# Reading a nanobody interface on a polymer-forming cytoskeletal protein, one substitution at a time

The target is a polymer-forming cytoskeletal protein from Pseudomonas; the sequence here may be only one domain of it. The binder is a nanobody of 121 residues, numbered straight along the chain rather than by an antibody scheme.

Target sequence: MKKLFAALLALLPLTSHADTTIVTGNSSVTINGKTYHGRNVSVSGNGNVVVDGVRQEGSLVGPITVVVNGDANSISTQSGDVRVQGGAKKVKTMSGDVHVAGNILGDVSTMSGDITAQVIKGGAHSETGDIGKGF

Starting nanobody: QVQLQESGGGLVQAGGSLRLSCAASGTIFSDNIMGWYRQAPGKEREFVAAIGSGGGTVYADSVKGRFTISRDNAKNTVYLQMNSLKPEDTAVYYCAVLDLFTPRPSGAGYWGQGTQVTVSS

Backbone model:
């Protein structure tokens, strides 16, 4: 309901590493414009991208935007925003927004991030975020 | 695994302030979400605030603007600065490690033993 996307991001102090985000599944994952191929793609708390246990070059700083180029299995994000072009099985977020174009087959949980999908078939839990349809 | 020890609770008059600390031991503090929950007598445990591995924060609406969560990864410690306290803030405050990948009914994987905060009117 409401509102407020003027709920503007709580702007973080001068520098921060990206908060942790982990995506599993068989689809490629684009993070801040770079595409990774693997079954487990994550950004760790120090900003490193790790694909199937292998650290990639570089380190991300600040907000991240993640696109899953198909279905995801599980999505867990602290503050990075995630868009899934297919469906997902499980979604958890702290404050990042997750938009799933298809259905979510299992449980969803958020603290303040919004989770949207066509149909959420599992249980839904939210501390303060919105969970529901959003397209 | 992680062990959590809260401190800093006590009795304070309405309008006052307290700062809670939570010392964590264990190997994975810097990658986890840390949080504070509270439980008043006769009520369910409720979310207060959380802070992500890179410093992003989330607050329950009832405390937003009055409470500030922070973390010091070098000291493995998370803090909750509570200002403008109200009698309805009276509760046992629990520090928690929030693991987004572990199934759980309560949302948190590991809890401290809690510290009492009492706000008198």

The site combines strand residues with neighbouring loops. Lys90 and Lys92 supply positive charge, and Asp19, Asp107 and Glu127 supply negative charge. Ile22, Val91, Met94 and Met111 offer greasy surface, while Ser76, Gln78 and Ser79 are polar. The structures and the binding outcomes described below all came from computation, not from the bench.

Each variant was built on the working design, meaning the best one so far, and compared with it.

## 1. Gly52Ser

Bottom line on Gly52Ser: improved binding, as predicted. It became the working design.

Position 52 is in CDR2. The starting nanobody had no reliably modelled pose, so there were no earlier contacts to compare. In the variant, Ser52 hydrogen-bonded to target Asp19 and rested against target Met94. Glycine has no side chain to offer, so the serine hydroxyl plausibly helped by giving the loop a polar group near an acidic residue.

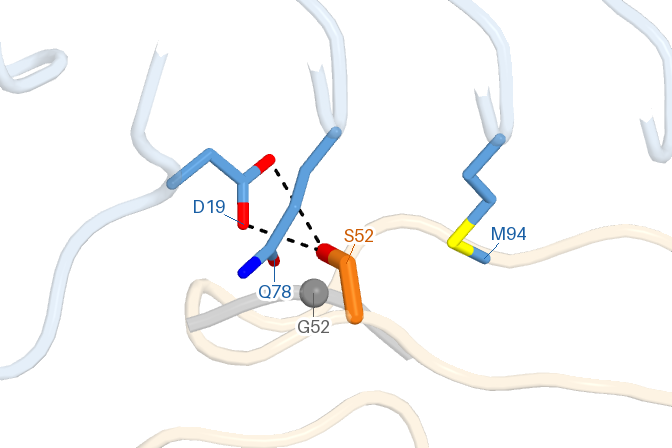
Close-up of Gly52Ser, with the old side chain in gray, the new one in orange and target residues Asp19, Gln78 and Met94 in blue. The close-ups each come from a single predicted structure, whose polar contacts are dashed; only those that persist from model to model count as bonds in the text.

## 2. Ser30Asp + Ser52Asn + Asp99Glu

Ser30Asp + Ser52Asn + Asp99Glu appeared detrimental to binding in the predictions, so the working design stayed as it was.

In that design, Ser30 in CDR1 sat against target His17, Ser52 held Asp19 and Met94, and Asp99 in CDR3 made slight contact with target Lys92. The variant gave no dependable pose, so the fate of those contacts can't be read. Asn52 can still hydrogen-bond and Glu99 keeps its negative charge, so neither property was enough to rescue the combination. Which substitution did the harm is unresolved.

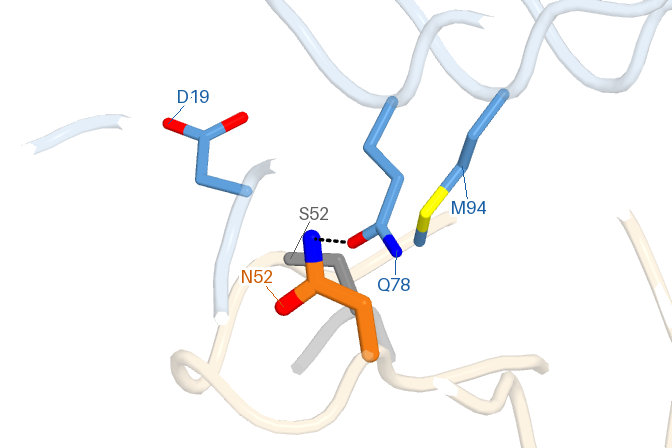
Close-up of Ser52Asn near target residues Asp19, Gln78 and Met94.

## 3. Asp31Gln + Ile51Phe + Ser52Thr

Asp31Gln + Ile51Phe + Ser52Thr was predicted to weaken binding by a wide margin. It was not carried forward.

Before the change, Asp31 in CDR1 lightly touched target His17 and Gln78, Ile51 in CDR2 grazed Met94, and Ser52 made its usual contacts with Asp19 and Met94. None of these could be traced in the variant, whose placement was too uncertain. Thr52 keeps a hydroxyl but adds bulk, and Phe51 is larger than isoleucine; crowding in CDR2 is possible, though the three changes can't be separated.

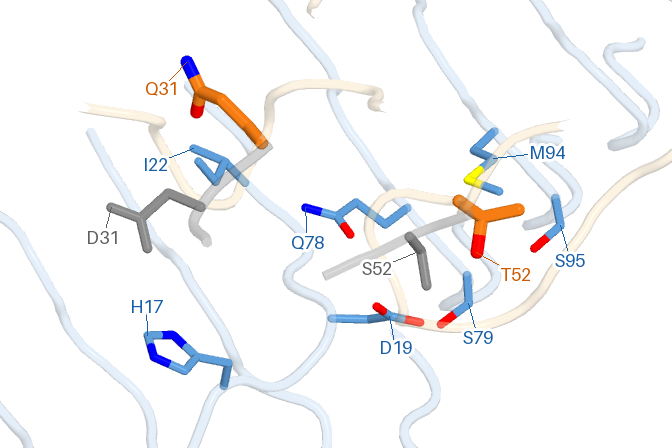
Close-up of Ser52Thr and Asp31Gln, with the variant laid onto the earlier design's pose, near target residues including His17, Asp19, Gln78 and Met94.

## 4. Leu100Phe

In silico, the Leu100Phe variant's affinity declined relative to the working design, which was kept.

Leu100, in CDR3, had lain against target Lys92 and hydrogen-bonded to it through its backbone. Phe100 reached more of the surface, covering Ser76, Lys92 and Thr93, but that backbone bond was gone. So was one from Ser53 in CDR2 to target Asp19. The likely reading is that the bulkier ring bought its extra contact at the expense of better-placed backbone interactions.

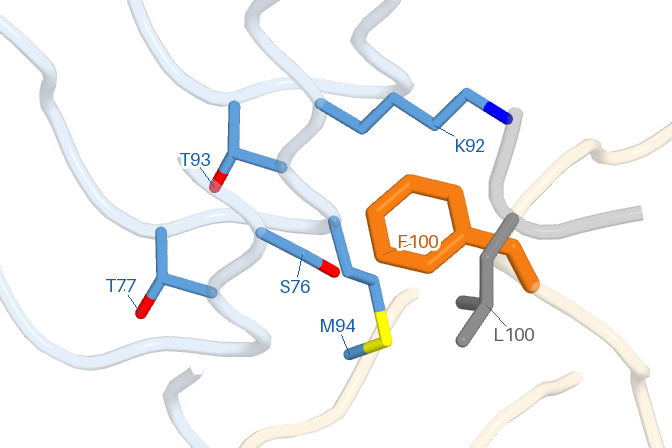
Close-up of Leu100Phe near target residues Ser76, Thr77, Lys92, Thr93 and Met94.

## 5. Gly54Asn

Bottom line on Gly54Asn: much poorer predicted binding. Gly54 stayed.

This CDR2 glycine had used its backbone to hydrogen-bond with target Asp19. With asparagine there, the model no longer settled on a trustworthy pose. Since this was a single substitution, the drop belongs to position 54. Glycine is the smallest and most flexible residue, and the loop probably needed that here more than another polar side chain.

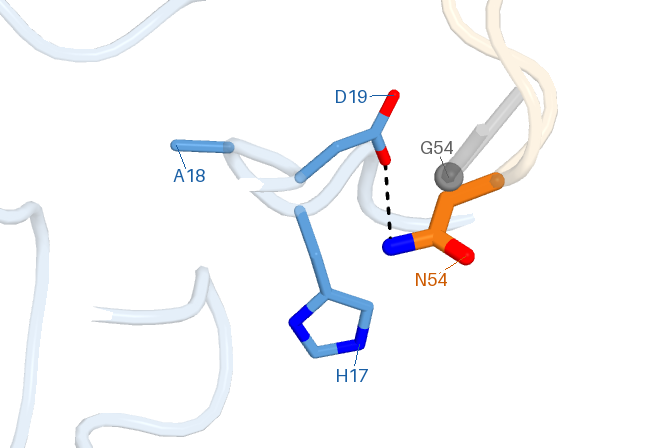
Close-up of Gly54Asn near target residues His17, Ala18 and Asp19.

## 6. Ile51Pro + Asp99Ser + Phe101Leu

Ile51Pro + Asp99Ser + Phe101Leu appeared strongly detrimental to predicted binding, and the working design was unchanged.

The original side chains made only light contacts: Ile51 with target Met94, and both Asp99 and Phe101, in CDR3, with target Lys92. The variant's pose was too uncertain to show replacements. Asp99Ser removes a negative charge near a lysine, Phe101Leu removes an aromatic ring, and Ile51Pro stiffens the CDR2 backbone. Any of these could matter, but the contacts don't say which did.

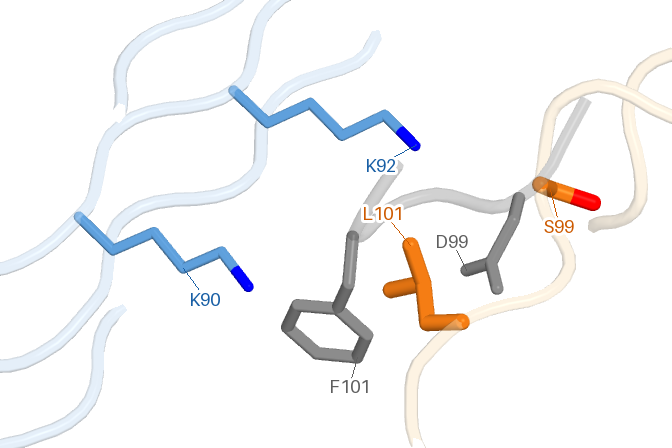
Close-up of Phe101Leu and Asp99Ser, with the variant laid onto the earlier design's pose, near target residues Lys90 and Lys92.

## 7. Leu98Asn

Leu98Asn was predicted to weaken binding, so Leu98 was retained.

Leu98, at the start of CDR3, had been pressed against target Met111. Asn98 hydrogen-bonded to target Lys92 instead, and Asn32 gained a backbone hydrogen bond to Gln78. In exchange, Ser30 came away from His17, Ile33 from Gln78, and the Ser53 backbone bond to Asp19 disappeared. A neutral polar group facing Lys92 apparently didn't repay the lost greasy contact and the losses around it.

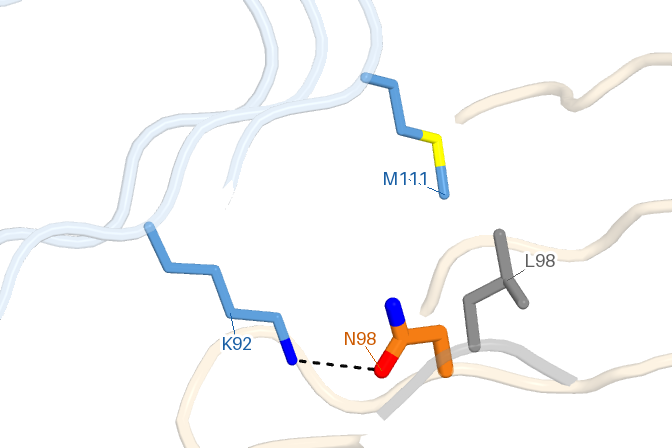
Close-up of Leu98Asn near target residues Lys92 and Met111.

## 8. Phe29Asp + Gly56Ile + Leu98Glu

In silico, the Phe29Asp + Gly56Ile + Leu98Glu variant's affinity improved greatly over the working design. All three substitutions were carried forward.

Glu98 formed a salt bridge with target Lys92, in place of Leu98's contact with Met111. In CDR2, Gly56 had only brushed Met94, whereas Ile56 covered Gln78, Ser79 and Met94. Residue 29 in CDR1 had no steady target contact before or after.

The whole pose shifted as well. Tyr37 met target Glu127, Pro103 met Lys90, and Ser52 exchanged its hydrogen bond to Asp19 for one to Gln78. Ser30 and Ile33 gave up their contacts with His17 and Gln78. Opposite charges at 98 and Lys92 are a sensible contributor, but the gain belongs to the trio.

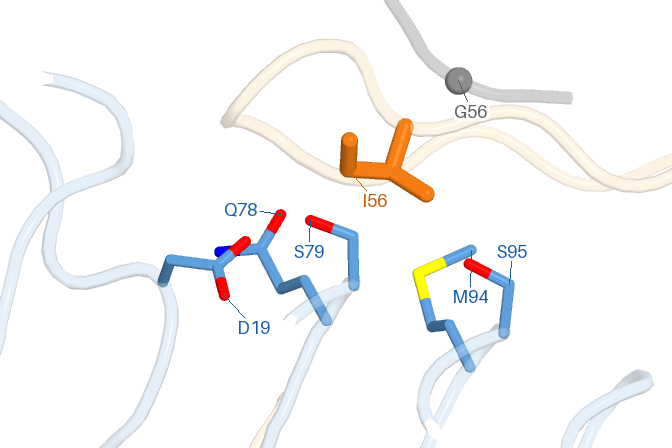
Close-up of Gly56Ile near target residues Asp19, Gln78, Ser79, Met94 and Ser95.

## 9. Pro103Lys

Bottom line on Pro103Lys: far poorer predicted binding. Pro103 was kept.

In the working design this CDR3 proline nestled among target Lys90, Asp107, Val108 and Ser109. Lys103 kept only a faint contact with Lys90. Nearby, Thr102 lost its backbone hydrogen bond to Lys92, and Arg104 lost its hydrogen bonds to Ser109 and His125. Placing a positive charge beside Lys90 was probably unfavorable.

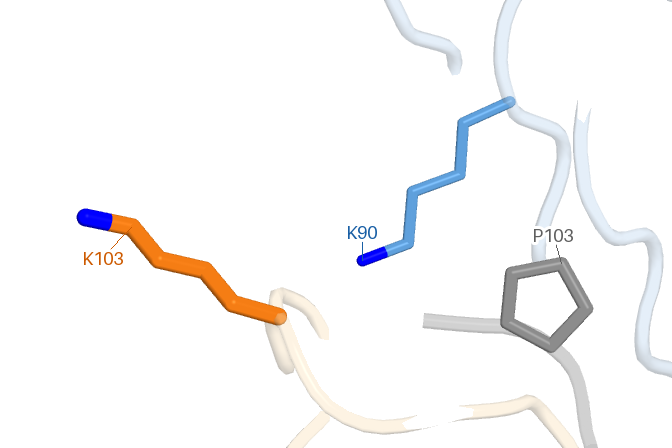
Close-up of Pro103Lys near target residue Lys90, with the old binder laid onto the new pose.

## 10. Ile56Met + Leu100Phe

Ile56Met + Leu100Phe appeared severely detrimental to predicted binding. Neither substitution was adopted.

Ile56 had covered target Gln78, Ser79 and Met94; Met56 covered Ser79 and Ser95. Phe100 spread over Ser76, Thr77, Gln78, Lys92, Thr93 and Met94, and its backbone hydrogen bond moved from Ser76 to Lys92. Phe101 also gained contact with Thr20 and Gln78. Yet the pose shifted, and Ser52's bond to Gln78 and the backbone bonds of Asp99 and Thr102 to Lys92 were lost. More surface covered evidently didn't make up for losing those polar anchors, although the two substitutions can't be judged separately.

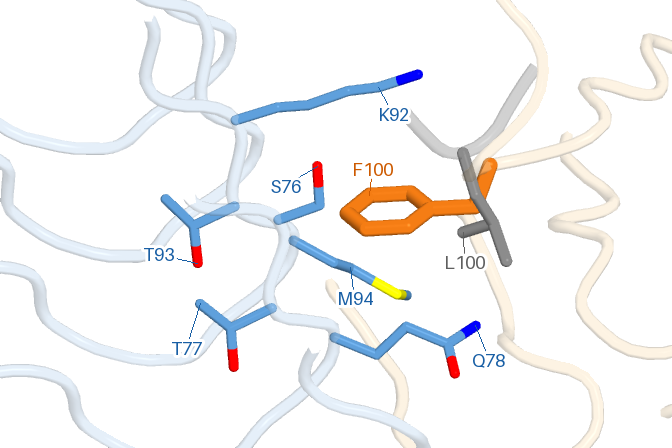
Close-up of Leu100Phe near target residues Ser76, Thr77, Gln78, Lys92, Thr93 and Met94.

## 11. Asp29Phe + Ser52Gly + Glu98Leu

Asp29Phe + Ser52Gly + Glu98Leu was predicted to weaken binding by a large margin. The working design held.

This variant put the starting residues back at three positions while keeping Ile56. Gly52 lost the hydrogen bond to target Gln78, and Leu98 returned to Met111, giving up the salt bridge with Lys92. Tyr37 also lost Glu127. New contacts from Ile33 to Gln78 and from Ser53 to Ala18 and Gln78 didn't compensate. Losing a charge pair and a side-chain hydrogen bond together is a reasonable explanation; residue 29 again had no steady target contact.

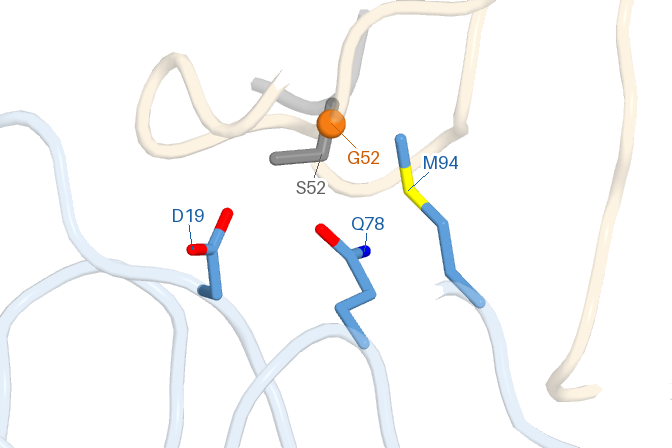
Close-up of Ser52Gly near target residues Asp19, Gln78 and Met94, with the old binder laid onto the new pose.

## 12. Ala50Gly + Ala108Pro

In silico, the Ala50Gly + Ala108Pro variant's affinity improved over the working design, and both substitutions were carried forward.

Ala50, in CDR2, had rested on target Met111; Gly50 only skimmed Met94 and Met111. In CDR3, Ala108 had no steady target contact, while Pro108 just reached Glu127. Pro105 gained contact with Gly123, but Arg104 lost His125 and its salt bridge with Glu127. On balance these contacts don't explain the gain. A stiffer CDR3 from the added proline is possible, but unproven.

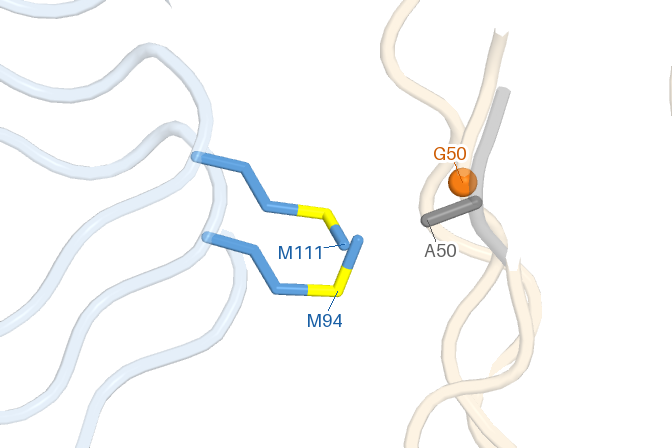
Close-up of Ala50Gly near target residues Met94 and Met111.

## 13. Ser53Lys

Bottom line on Ser53Lys: poorer predicted binding. Ser53 stayed.

Ser53, in CDR2, had only slight contact with target His17. Lys53 lay more fully against it, but other contacts went: Phe47 with Thr128, Ile56 with Ser79, and Val58 with Ser112. The longer, charged side chain seems to have gained local contact at the cost of the surrounding fit.

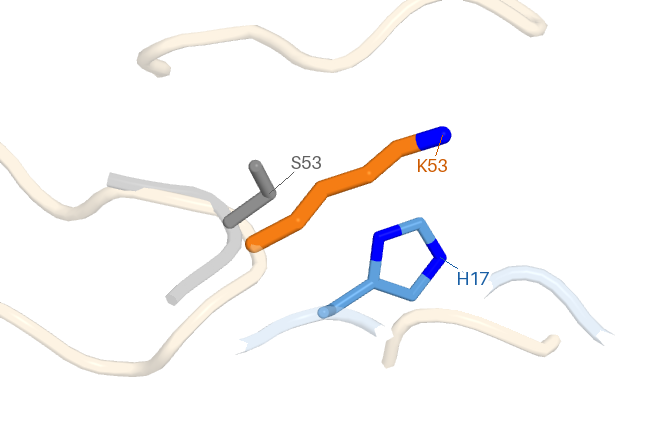
Close-up of Ser53Lys near target residue His17.

## 14. Ile33Gln + Thr102Asp + Gly107Ser

Ile33Gln + Thr102Asp + Gly107Ser appeared highly detrimental to predicted binding, and was set aside.

Ile33 in CDR1 had sat against target Met94 and Met111, Thr102 had hydrogen-bonded to Lys92 through its backbone, and Gly107 had lightly met His125. The variant had no pose firm enough to compare. Polar glutamine is a poor match for two methionines, which may have contributed, but the other two changes can't be excluded.

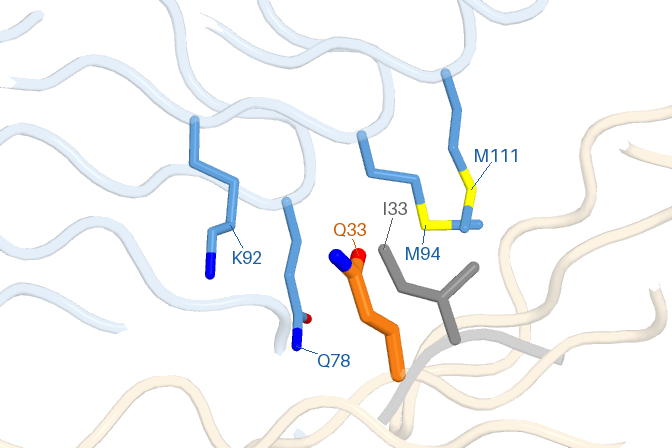
Close-up of Ile33Gln near target residues Gln78, Lys92, Met94 and Met111.

## 15. Gly50Arg

Gly50Arg was predicted to weaken binding drastically, so Gly50 remained.

Gly50 had made only light contact with target Met94 and Met111. With arginine there, no credible pose emerged. A large, charged side chain was probably too much for a tight spot beside two greasy residues.

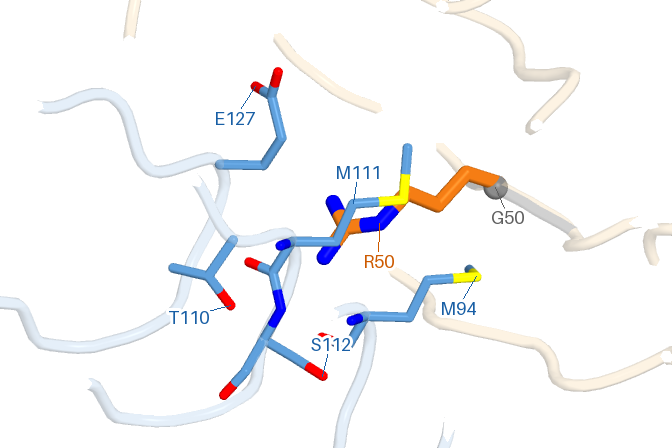
Close-up of Gly50Arg, with the variant laid onto the earlier design's pose, near target residues Met94, Thr110, Met111, Ser112 and Glu127.

## The best design overall

The best-predicted design was the variant from heading 12. Relative to the start it carries Phe29Asp + Ala50Gly + Gly52Ser + Gly56Ile + Leu98Glu + Ala108Pro, and its predicted binding was far better. Whether it binds in reality is unknown.

Best design: QVQLQESGGGLVQAGGSLRLSCAASGTIDSDNIMGWYRQAPGKEREFVAGISSGGITVYADSVKGRFTISRDNAKNTVYLQMNSLKPEDTAVYYCAVEDLFTPRPSGPGYWGQGTQVTVSS

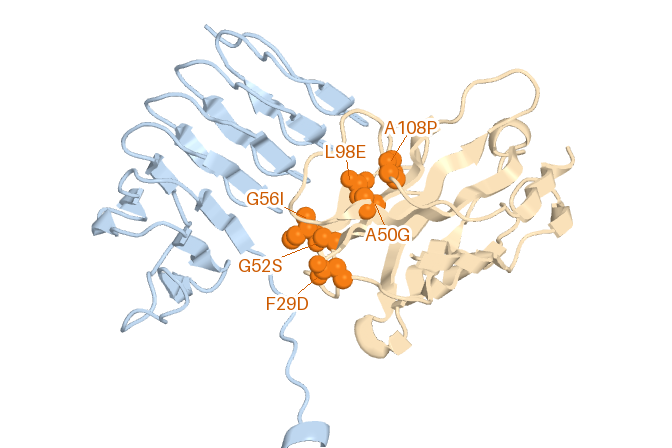
The whole complex of the best design, with the target in pale blue, the binder in pale orange and the side chains that differ from the start as orange spheres.

## What this target wants from a binder

The predictions favor a CDR3 that meets the lysines with negative charge and backbone hydrogen bonds. Glu98 pairs with target Lys92, and it beat leucine and asparagine there, though it was gained and lost only alongside other changes. Keep Asp99 and Thr102, whose backbones also bond to Lys92; their replacements were tried only in combinations. Pro103 should stay compact and uncharged beside Lys90. Leu100 is preferable to phenylalanine, which covered more surface but fared worse alone and in company.

In CDR2, favor a small hydroxyl side chain at 52: serine beat glycine on its own, while asparagine and threonine failed only in mixed variants. Keep Gly54, keep position 50 tiny, and avoid lysine at 53. Ile56 suits the patch around Gln78 and Ser79, with its individual share unproven.

Around target Met94 and Met111, greasy residues such as Ile33 and Val58 fit the surface. Above all, the predictions caution against trading well-placed polar contacts for sheer bulk, or adding positive charge near the lysines.